# Mutating an antibody Fv against human PPT2

Target, human lysosomal thioesterase PPT2: SYKPVIVVHGLFDSSYSFRHLLEYINETHPGTVVTVLDLFDGRESLRPLWEQVQGFREAVVPIMAKAPQGVHLICYSQGGLVCRALLSVMDDHNVDSFISLSSPQMGQYGDTDYLKWLFPTSMRSNLYRICYSPWGQEFSICNYWHDPHHDDLYLNASSFLALINGERDHPNATVWRKNFLRVGHLVLIGGPDDGVITPWQSSFFGFYDANETVLEMEEQLVYLRDSFGLKTLLARGAIVRCPMAGISHTAWHSNRTLYETCIEPWLS

Starting Fv: VH: QVQLVQSGAEVKKPGSSVKVSCKASGGTFSNYAISWVRQAPGQGLEYLGYIIPIYGTANYNEKFKGRVTITADKSTSTAYMELSSLRSEDTAVYYCARGSKYFDSTPYYMDVWGQGTMVTVSS VL: DVVMTQSPLSLPVTLGQPASISCRSSQSLVHSDGNTYLYWFQQRPGQSPRRLIYKVSNRDSGVPDRFSGSGSGTDFTLKISRVEAEDVGVYYCMQGTYWPPTFGQGTKLEIK

Backbone model:
Amino acid sequence: SYKPVIVVHGLFDSSYSFRHLLEYINETHPGTVVTVLDLFDGRESLRPLWEQVQGFREAVVPIMAKAPQGVHLICYSQGGLVCRALLSVMDDHNVDSFISLSSPQMGQYGDTDYLKWLFPTSMRSNLYRICYSPWGQEFSICNYWHDPHHDDLYLNASSFLALINGERDHPNATVWRKNFLRVGHLVLIGGPDDGVITPWQSSFFGFYDANETVLEMEEQLVYLRDSFGLKTLLARGAIVRCPMAGISHTAWHSNRTLYETCIEPWLS
Amino acid sequence: QVQLVQSGAEVKKPGSSVKVSCKASGGTFSNYAISWVRQAPGQGLEYLGYIIPIYGTANYNEKFKGRVTITADKSTSTAYMELSSLRSEDTAVYYCARGSKYFDSTPYYMDVWGQGTMVTVSS
Amino acid sequence: DVVMTQSPLSLPVTLGQPASISCRSSQSLVHSDGNTYLYWFQQRPGQSPRRLIYKVSNRDSGVPDRFSGSGSGTDFTLKISRVEAEDVGVYYCMQGTYWPPTFGQGTKLEIK
Repeated sequence: SYKPVIVVHGLFDSSYSFRHLLEYINETHPGTVVTVLDLFDGRESLRPLWEQVQGFREAVVPIMAKAPQGVHLICYSQGGLVCRALLSVMDDHNVDSFISLSSPQMGQYGDTDYLKWLFPTSMRSNLYRICYSPWGQEFSICNYWHDPHHDDLYLNASSFLALINGERDHPNATVWRKNFLRVGHLVLIGGPDDGVITPWQSSFFGFYDANETVLEMEEQLVYLRDSFGLKTLLARGAIVRCPMAGISHTAWHSNRTLYETCIEPWLS
Repeated sequence: QVQLVQSGAEVKKPGSSVKVSCKASGGTFSNYAISWVRQAPGQGLEYLGYIIPIYGTANYNEKFKGRVTITADKSTSTAYMELSSLRSEDTAVYYCARGSKYFDSTPYYMDVWGQGTMVTVSS
Repeated sequence: DVVMTQSPLSLPVTLGQPASISCRSSQSLVHSDGNTYLYWFQQRPGQSPRRLIYKVSNRDSGVPDRFSGSGSGTDFTLKISRVEAEDVGVYYCMQGTYWPPTFGQGTKLEIK
């Protein structure tokens, strides 16, 4: 039989969004227990990411306990950051495949409709004034805002992303790295036609330098220093990169070809 | 200084396949998107798809009903476009074109073009 | 697909006179990164297309300064300040903001 699958949704999202993904899993892996976590839905997805991590942790513990053979995580958009933090803070997780579905793993630096709803007078060039304040860090989207032109403020103010990336000294960094390295496979999914994740290469741990030139994962300081285990995972052959063009941000969980190519092989 | 040199003209029968090559010289290959565009005689330009060799990802215009495949060989700096189930309306000049580095937000710059490959489909 | 509409489709011009080609998109071409991915290409008879302008107004290296691009949102223009004999050919606009990239119909520039 197949390992249970846990699904974690993204910003302004809910469990309903994954109905097509559930259908695909049922067709190819009949009998698989799939749990789409119905927490922090809609506006609740704006709560601080550490609060979300704690809530999702409490939800996954009983699921993992019932499945000593392991589980898989499929984590979409903002949910991929929640899941990565879960893998770092849980010393007893039994996750085999962590499938990151178009998640802003190295952060976000884009003018999107989401940001216009939240901060209608702001633009990406000045949003750092809000996000890198104690008040701004109470919003999830600011927890992974990554302005390449204000890296000093990011490194000082980020309450989430700079910490889980090991970009700022933290007493738990060694333990978090050890825990994250217990994952069997890290499956990175994203593509150039996403339209929301900016740069789209953030889903593959790439990100802008100060000139807005994208540096790949292997060029990032967090990779080179192996701050949270990316270099170790790549050396083990545990990182799977599955880019797919032609898919918009809201279509990753409802595209059959994407599922068959990038997700299905990892749901053992 | 980057040059794109394409394979030679081809004459094909309906129902067969054609594979056109596009070899890059004079620069880094894997970090650049390679696009394919065609032009039927006397007609405008039609975008077929692209590949980003460093990621190995390709995207295809849906108009071709899954008949197009775009690949790349990083070791030889060569991209390939294969079109199957050829029809007479596929008669066209097929161009490869290179954009700026893949590090841009979109891969579709197409600043360097190959010389074109005439593919004639006749019964 | 984003529809790109060029006008005119045929543009006879007297040597030395200005020329202007319009391109309109069916939706805004402003990308989430703040850029507008609108391009102009020139295809001389019997030749491959050549890019003239990228991101609305940026002239490629080697393109004469008599070519200029302008516009925003959905409306864009390519101007040639003084048409020369070598400018004969077909001009295409293209958008690269949305998949798939799409071209205008082309504008055939001819000398009267």

The site included a PPT2 loop running from P192 to T198, the helical residues W200, Q201 and F204, and the stretch from V214 to E216. It also took in a strand and loop from R241 to I247 and the helical residues T257, T261 and C262.

Numbering is sequential along each chain. Binder residues carry a VH or VL prefix, and unprefixed residues belong to PPT2. All structures and binding outcomes were computed, and none was tested experimentally.

## 1. VH A58→P + VH S105→W

The starting Fv could not be placed reliably on PPT2, so neither VH A58 in CDR-H2 nor VH S105 in CDR-H3 had assignable contacts. With both mutations, predicted recognition remained equally poor. There was still no dependable interface to interpret, and the starting Fv remained the running best.

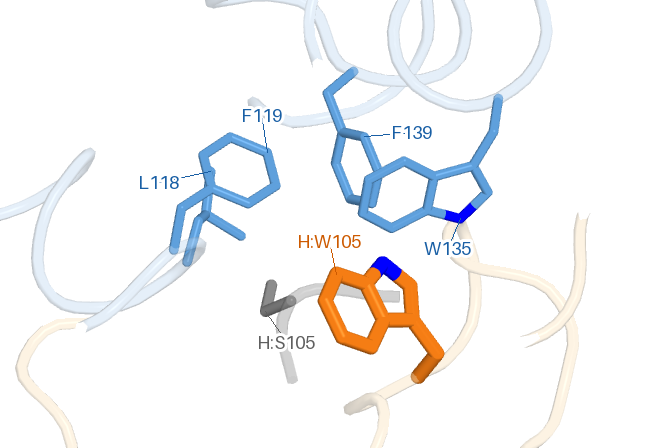
VH S105→W, with the old binder laid onto the new pose, the old side chain gray, the new one orange, and PPT2 L118, F119, W135 and F139 blue. Throughout, dashed lines are the polar contacts of just the one model drawn; the discussion ignores those that don't recur across predictions.

## 2. VH Y102→W + VL H31→R + VL S32→T

These positions, one in CDR-H3 and two in CDR-L1, likewise had no defined partners. The binding prediction was a large gain, and this variant became the running best.

VH W102 lay against W200, F204 and P243. VL R31 formed a salt bridge with D193 and a hydrogen bond to the P192 backbone. VL T32 nestled against G110, D111, T112 and T198, hydrogen bonding to T198 and, backbone to backbone, to D111. A larger aromatic ring on a hydrophobic patch, together with polar contacts to the loop, plausibly settled the pose, though no mutation could be credited alone.

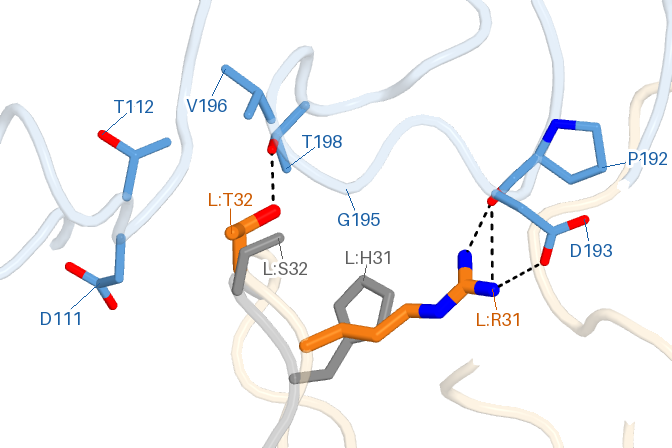
VL S32→T and VL H31→R with PPT2 D111, T112, P192, D193 and T198.

## 3. VH I54→E + VL R31→H

VH I54 in CDR-H2 had no stable contact, whereas VL R31 held P192 and D193. The variant was predicted to bind worse and was dropped.

VH E54 also found no partner. VL H31 only grazed P192, and VL T32 lost its packing against T198. Histidine, shorter than arginine and mostly uncharged, probably reached the loop less well, although a cost from the glutamate was not excluded.

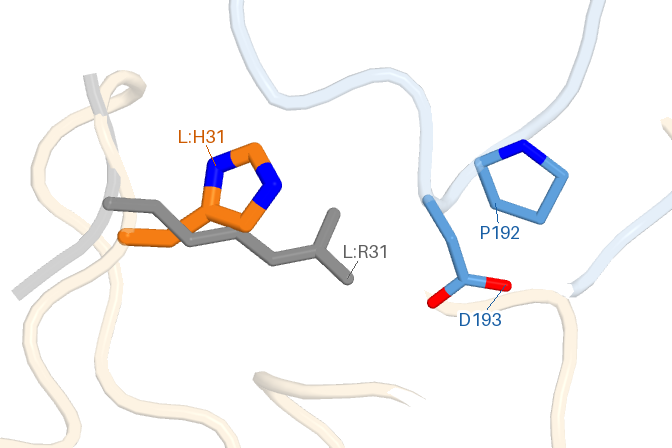
VL R31→H with PPT2 P192 and D193.

## 4. VH A33→Y + VL T32→Y

VH A33 in CDR-H1 made no lasting contact, while VL T32 engaged G110 to T112 and T198. The pair seemed inconsequential for modelled binding and was not kept.

VH Y33 reached A245. VL Y32 switched to G195 and V196 and hydrogen bonded to the I197 backbone. Elsewhere, VH Y55 gained a hydrogen bond to R241, and VL D33 lost its backbone bond to R124. The exchanged contacts may have roughly balanced.

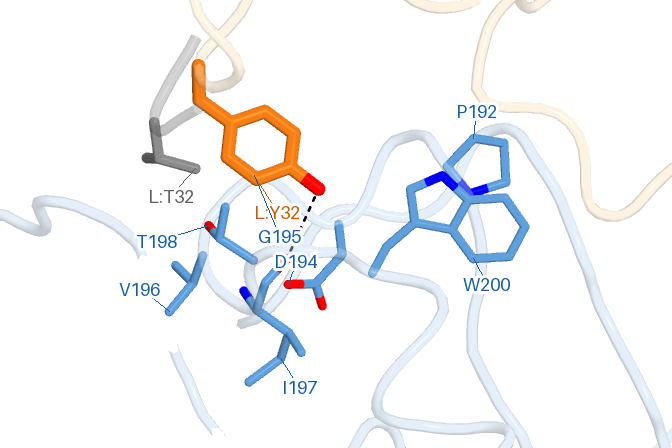
VL T32→Y with PPT2 G195, V196, I197 and T198.

## 5. VH A33→Y

Here the small, unengaged VH A33 was mutated alone. The variant was computed to be about as effective a binder as the running best, which stayed in place.

The tyrosine again met A245, and CDR-H3 gained packing against P192, R241 and A245, while VH T57 lost packing against P243. The position evidently had room for a ring, but filling it brought no clear benefit.

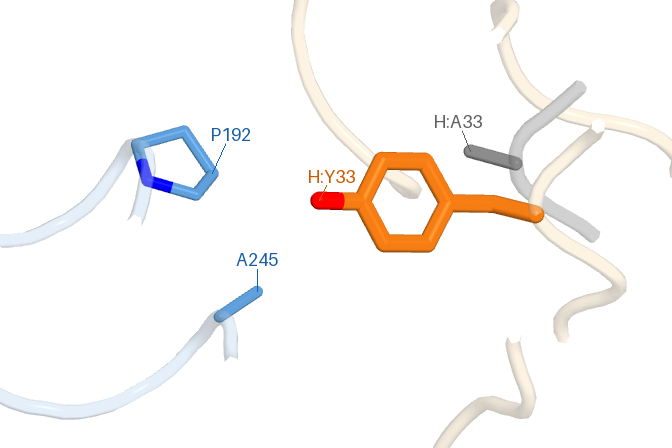
VH A33→Y with PPT2 P192 and A245.

## 6. VH A33→Y + VH I54→E + VL T32→F

Of the original residues, only VL T32 steadily touched PPT2, at G110 to T112 and T198. With these mutations included, the Fv was expected to track the running best closely, and it was not adopted.

VH Y33 met A245, VH E54 stayed free, and VL F32 rested on G195 without hydrogen bonds. This suggested that the threonine's polar contacts were replaceable. The tolerance of VH E54 also pointed to VL R31→H as the likelier cost in variant 3.

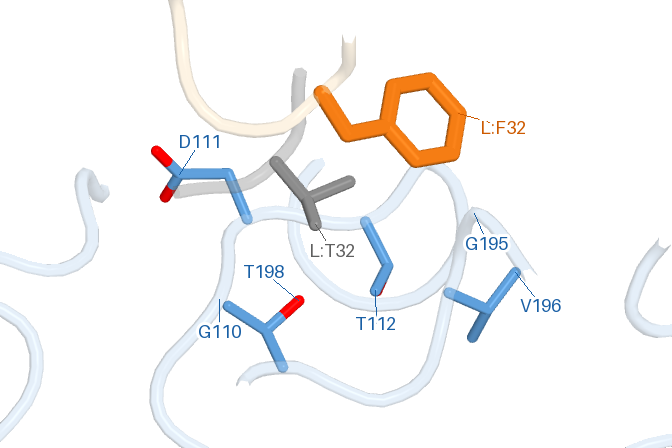
VL T32→F with PPT2 G110, D111, T112, G195 and T198.

## 7. VH F103→L + VL T32→S

VH F103 in CDR-H3 lay across Q201, V214, L215 and E216, with a backbone hydrogen bond to Q201. VL T32 still held G110 to T112 and T198. Predicted recognition deteriorated sharply, and the variant was discarded.

No reliable pose survived. Leucine lacks the broad, flat face of phenylalanine, and serine lacks the methyl group of threonine. Either loss of packing could have been responsible, and the two were not separated.

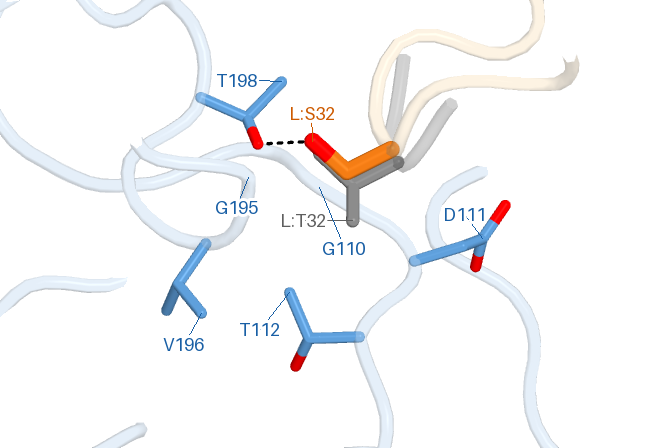
VL T32→S with PPT2 G110, D111, T112 and T198.

## 8. VH N31→T + VH A33→Y + VH Y50→I + VH G56→S + VL T32→Y

VH Y50 in CDR-H2 leaned on A245, and VL T32 on G110 to T112 and T198. The other three had no steady partners. The computed binding call was a gain, and all five mutations entered the running best.

VH T31 remained free, while VH Y33 brushed P192 and A245, VH I50 brushed A245, and VH S56 brushed T261. VL Y32 covered G195 and T198 and hydrogen bonded to the I197 backbone. VH W102 added packing against R241, but the VL R31 salt bridge was among the contacts lost. A smaller residue at VH 50 may have accommodated VH Y33, though the contacts singled out no cause.

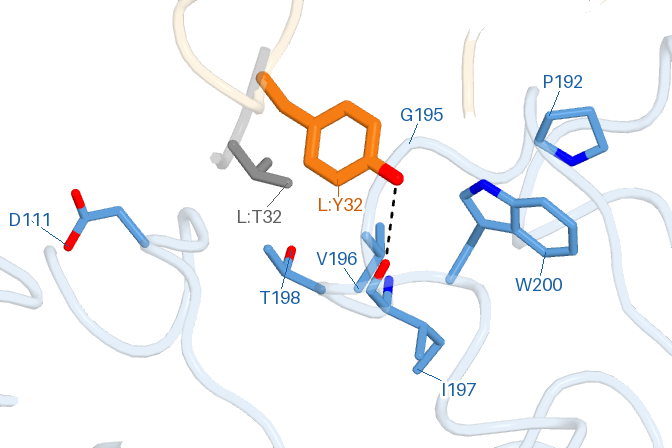
VL T32→Y with PPT2 D111, G195, V196, I197 and T198.

## 9. VH T31→N + VH I50→Y + VL Y32→T

These reversions replaced the free VH T31, VH I50 at the edge of A245, and VL Y32 on G195, I197 and T198. By prediction, the variant probably bound slightly worse, so the running best stood.

VH N31 made no stable contact, VH Y50 packed against A245 and bonded to its backbone, and VL T32 recovered its earlier partners. Packing was lost between VH T57 and P243 and between VH P107 and P192. The replaced trio appeared modestly useful as a group, despite the hydrogen bonds gained by reverting it.

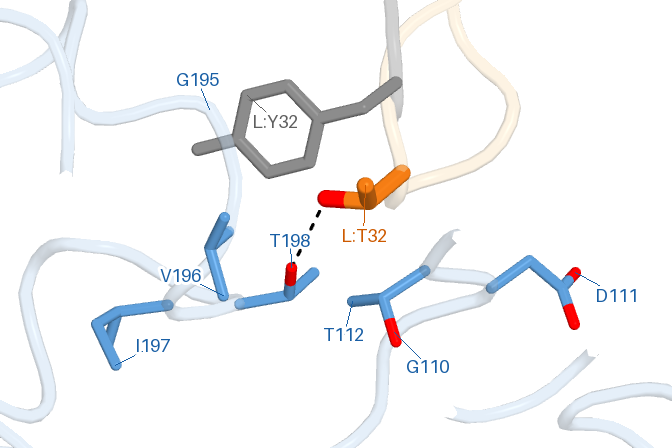
VL Y32→T with PPT2 D111, T112, G195, I197 and T198.

## 10. VL D33→T

VL D33 in CDR-L1 had no persistent contact in the running best. Its mutation seemed unfavorable to predicted binding and was not kept.

VL T33 skimmed R124 and T198. VL R31 regained its salt bridge and VL Y32 engaged V196, while VH F103 left L215. These contacts did not readily explain the loss.

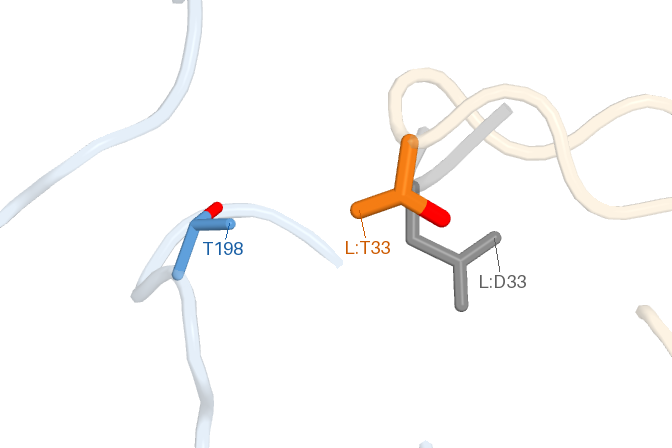
VL D33→T with PPT2 T198.

## 11. VH G27→Y + VH I54→E

Neither VH G27 in CDR-H1 nor VH I54 held on to PPT2. The variant was modelled as a slightly stronger binder and became the running best.

Neither new side chain made steady contact, but VH N59 gained a hydrogen bond to the G246 backbone. Any benefit was presumably indirect, perhaps through loop conformation, and could not be assigned to either mutation.

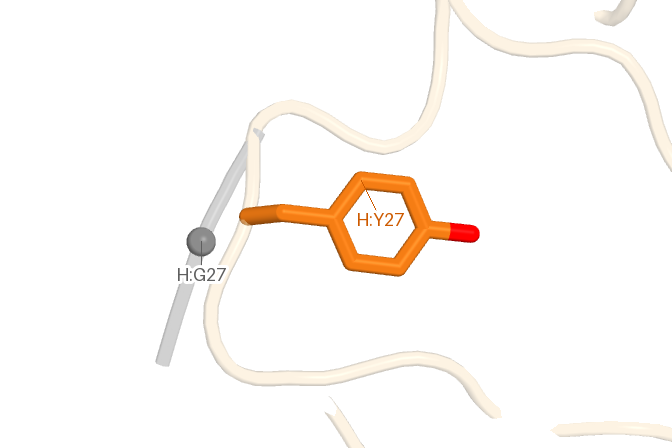
VH G27→Y, with no PPT2 residue close enough to draw.

## 12. VL W99→T

VL W99 in CDR-L3 rested against G246. With threonine there, the Fv was expected to roughly match the running best, which was retained.

VL T99 still reached G246. VH N59 traded its bond to G246 for packing against M244, and VH P107 picked up A245. This contact apparently did not require a large ring.

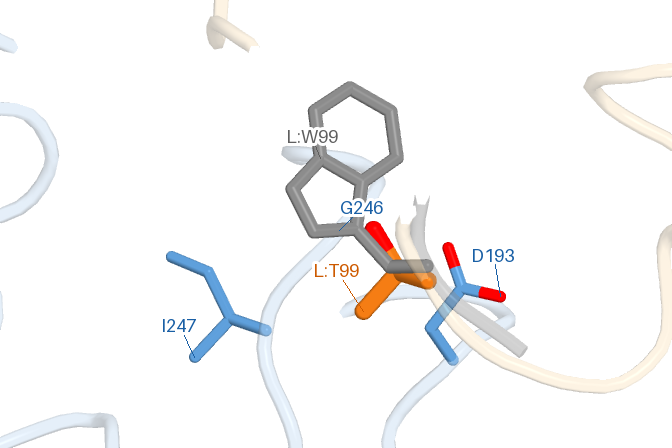
VL W99→T with PPT2 D193, G246 and I247.

## 13. VH S56→G + VL D33→T + VL T97→S

VH S56 grazed T261, VL T97 in CDR-L3 grazed D193, and VL D33 had no steady partner. Predicted recognition continued essentially unaltered, and the mutations were not carried forward.

VH G56 and VL S97 kept those faint contacts, and VL T33 skimmed T198. VL Y32 gained V196, while VH N59 lost its bond to G246 and VL R31 its bond to P192. The earlier penalty for VL D33→T therefore seemed to depend on the surrounding sequence.

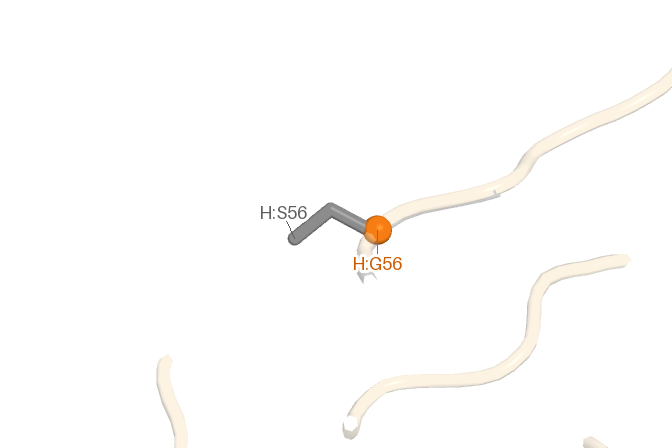
VH S56→G, with no PPT2 residue near enough to be shown.

## 14. VH T57→W

VH T57 in CDR-H2 fitted against C242, P243 and M244 and hydrogen bonded to the P243 backbone. The computed binding call was a large loss, and the running best was unchanged.

VH W57 kept the hydrogen bond but shifted its packing from C242 toward A245. VH I52 came off P243, VH N59 lost its bond to G246, and VH K65 gained one to T257. The bulky indole probably disturbed the close fit of CDR-H2 along the strand.

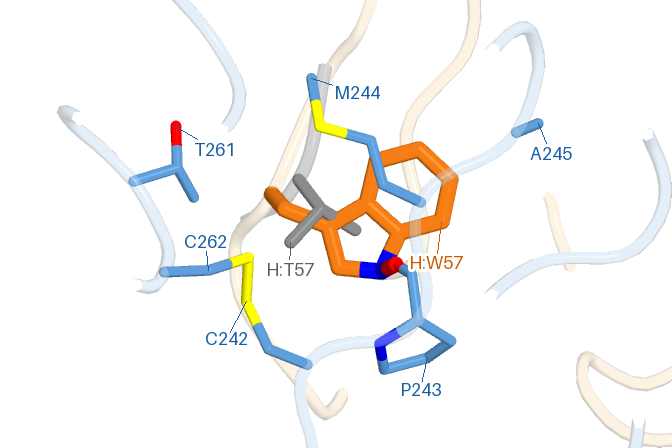
VH T57→W with PPT2 C242, P243, M244, A245, T261 and C262.

## The final design and what PPT2 wants from a binder

The overall best was variant 11, predicted to bind far better than the start. It carried VH G27→Y + VH N31→T + VH A33→Y + VH Y50→I + VH I54→E + VH G56→S + VH Y102→W + VL H31→R + VL S32→Y.

Final Fv: VH: QVQLVQSGAEVKKPGSSVKVSCKASGYTFSTYYISWVRQAPGQGLEYLGIIIPEYSTANYNEKFKGRVTITADKSTSTAYMELSSLRSEDTAVYYCARGSKWFDSTPYYMDVWGQGTMVTVSS VL: DVVMTQSPLSLPVTLGQPASISCRSSQSLVRYDGNTYLYWFQQRPGQSPRRLIYKVSNRDSGVPDRFSGSGSGTDFTLKISRVEAEDVGVYYCMQGTYWPPTFGQGTKLEIK

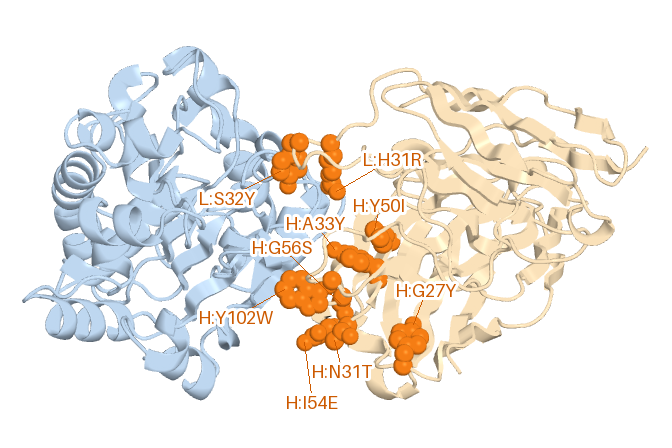
The final complex, with PPT2 pale blue, the Fv pale orange, and side chains differing from the start as orange spheres.

The predictions favored an aromatic CDR-H3, with VH W102 on W200, F204, R241 and P243, and VH F103 on Q201, V214 and E216. Hydrogen bonds from VH S105 to W200 and VH Y108 to D193 accompanied them. Along R241 to G246, they favored a compact threonine at VH 57, flanked by packing from VH I52 and VH Y55 and hydrogen bonds from VH N59 to the target backbone.

At the P192 to T198 loop, they favored a long, polar arginine at VL 31 and accepted threonine, tyrosine or phenylalanine at VL 32. VH 33 and VL 99 tolerated both small and large side chains.

The predictions argued against tryptophan's bulk at VH 57, VL D33→T on its own, VH F103→L combined with VL T32→S, and probably histidine at VL 31. Added contacts alone were an unreliable guide to better predicted binding.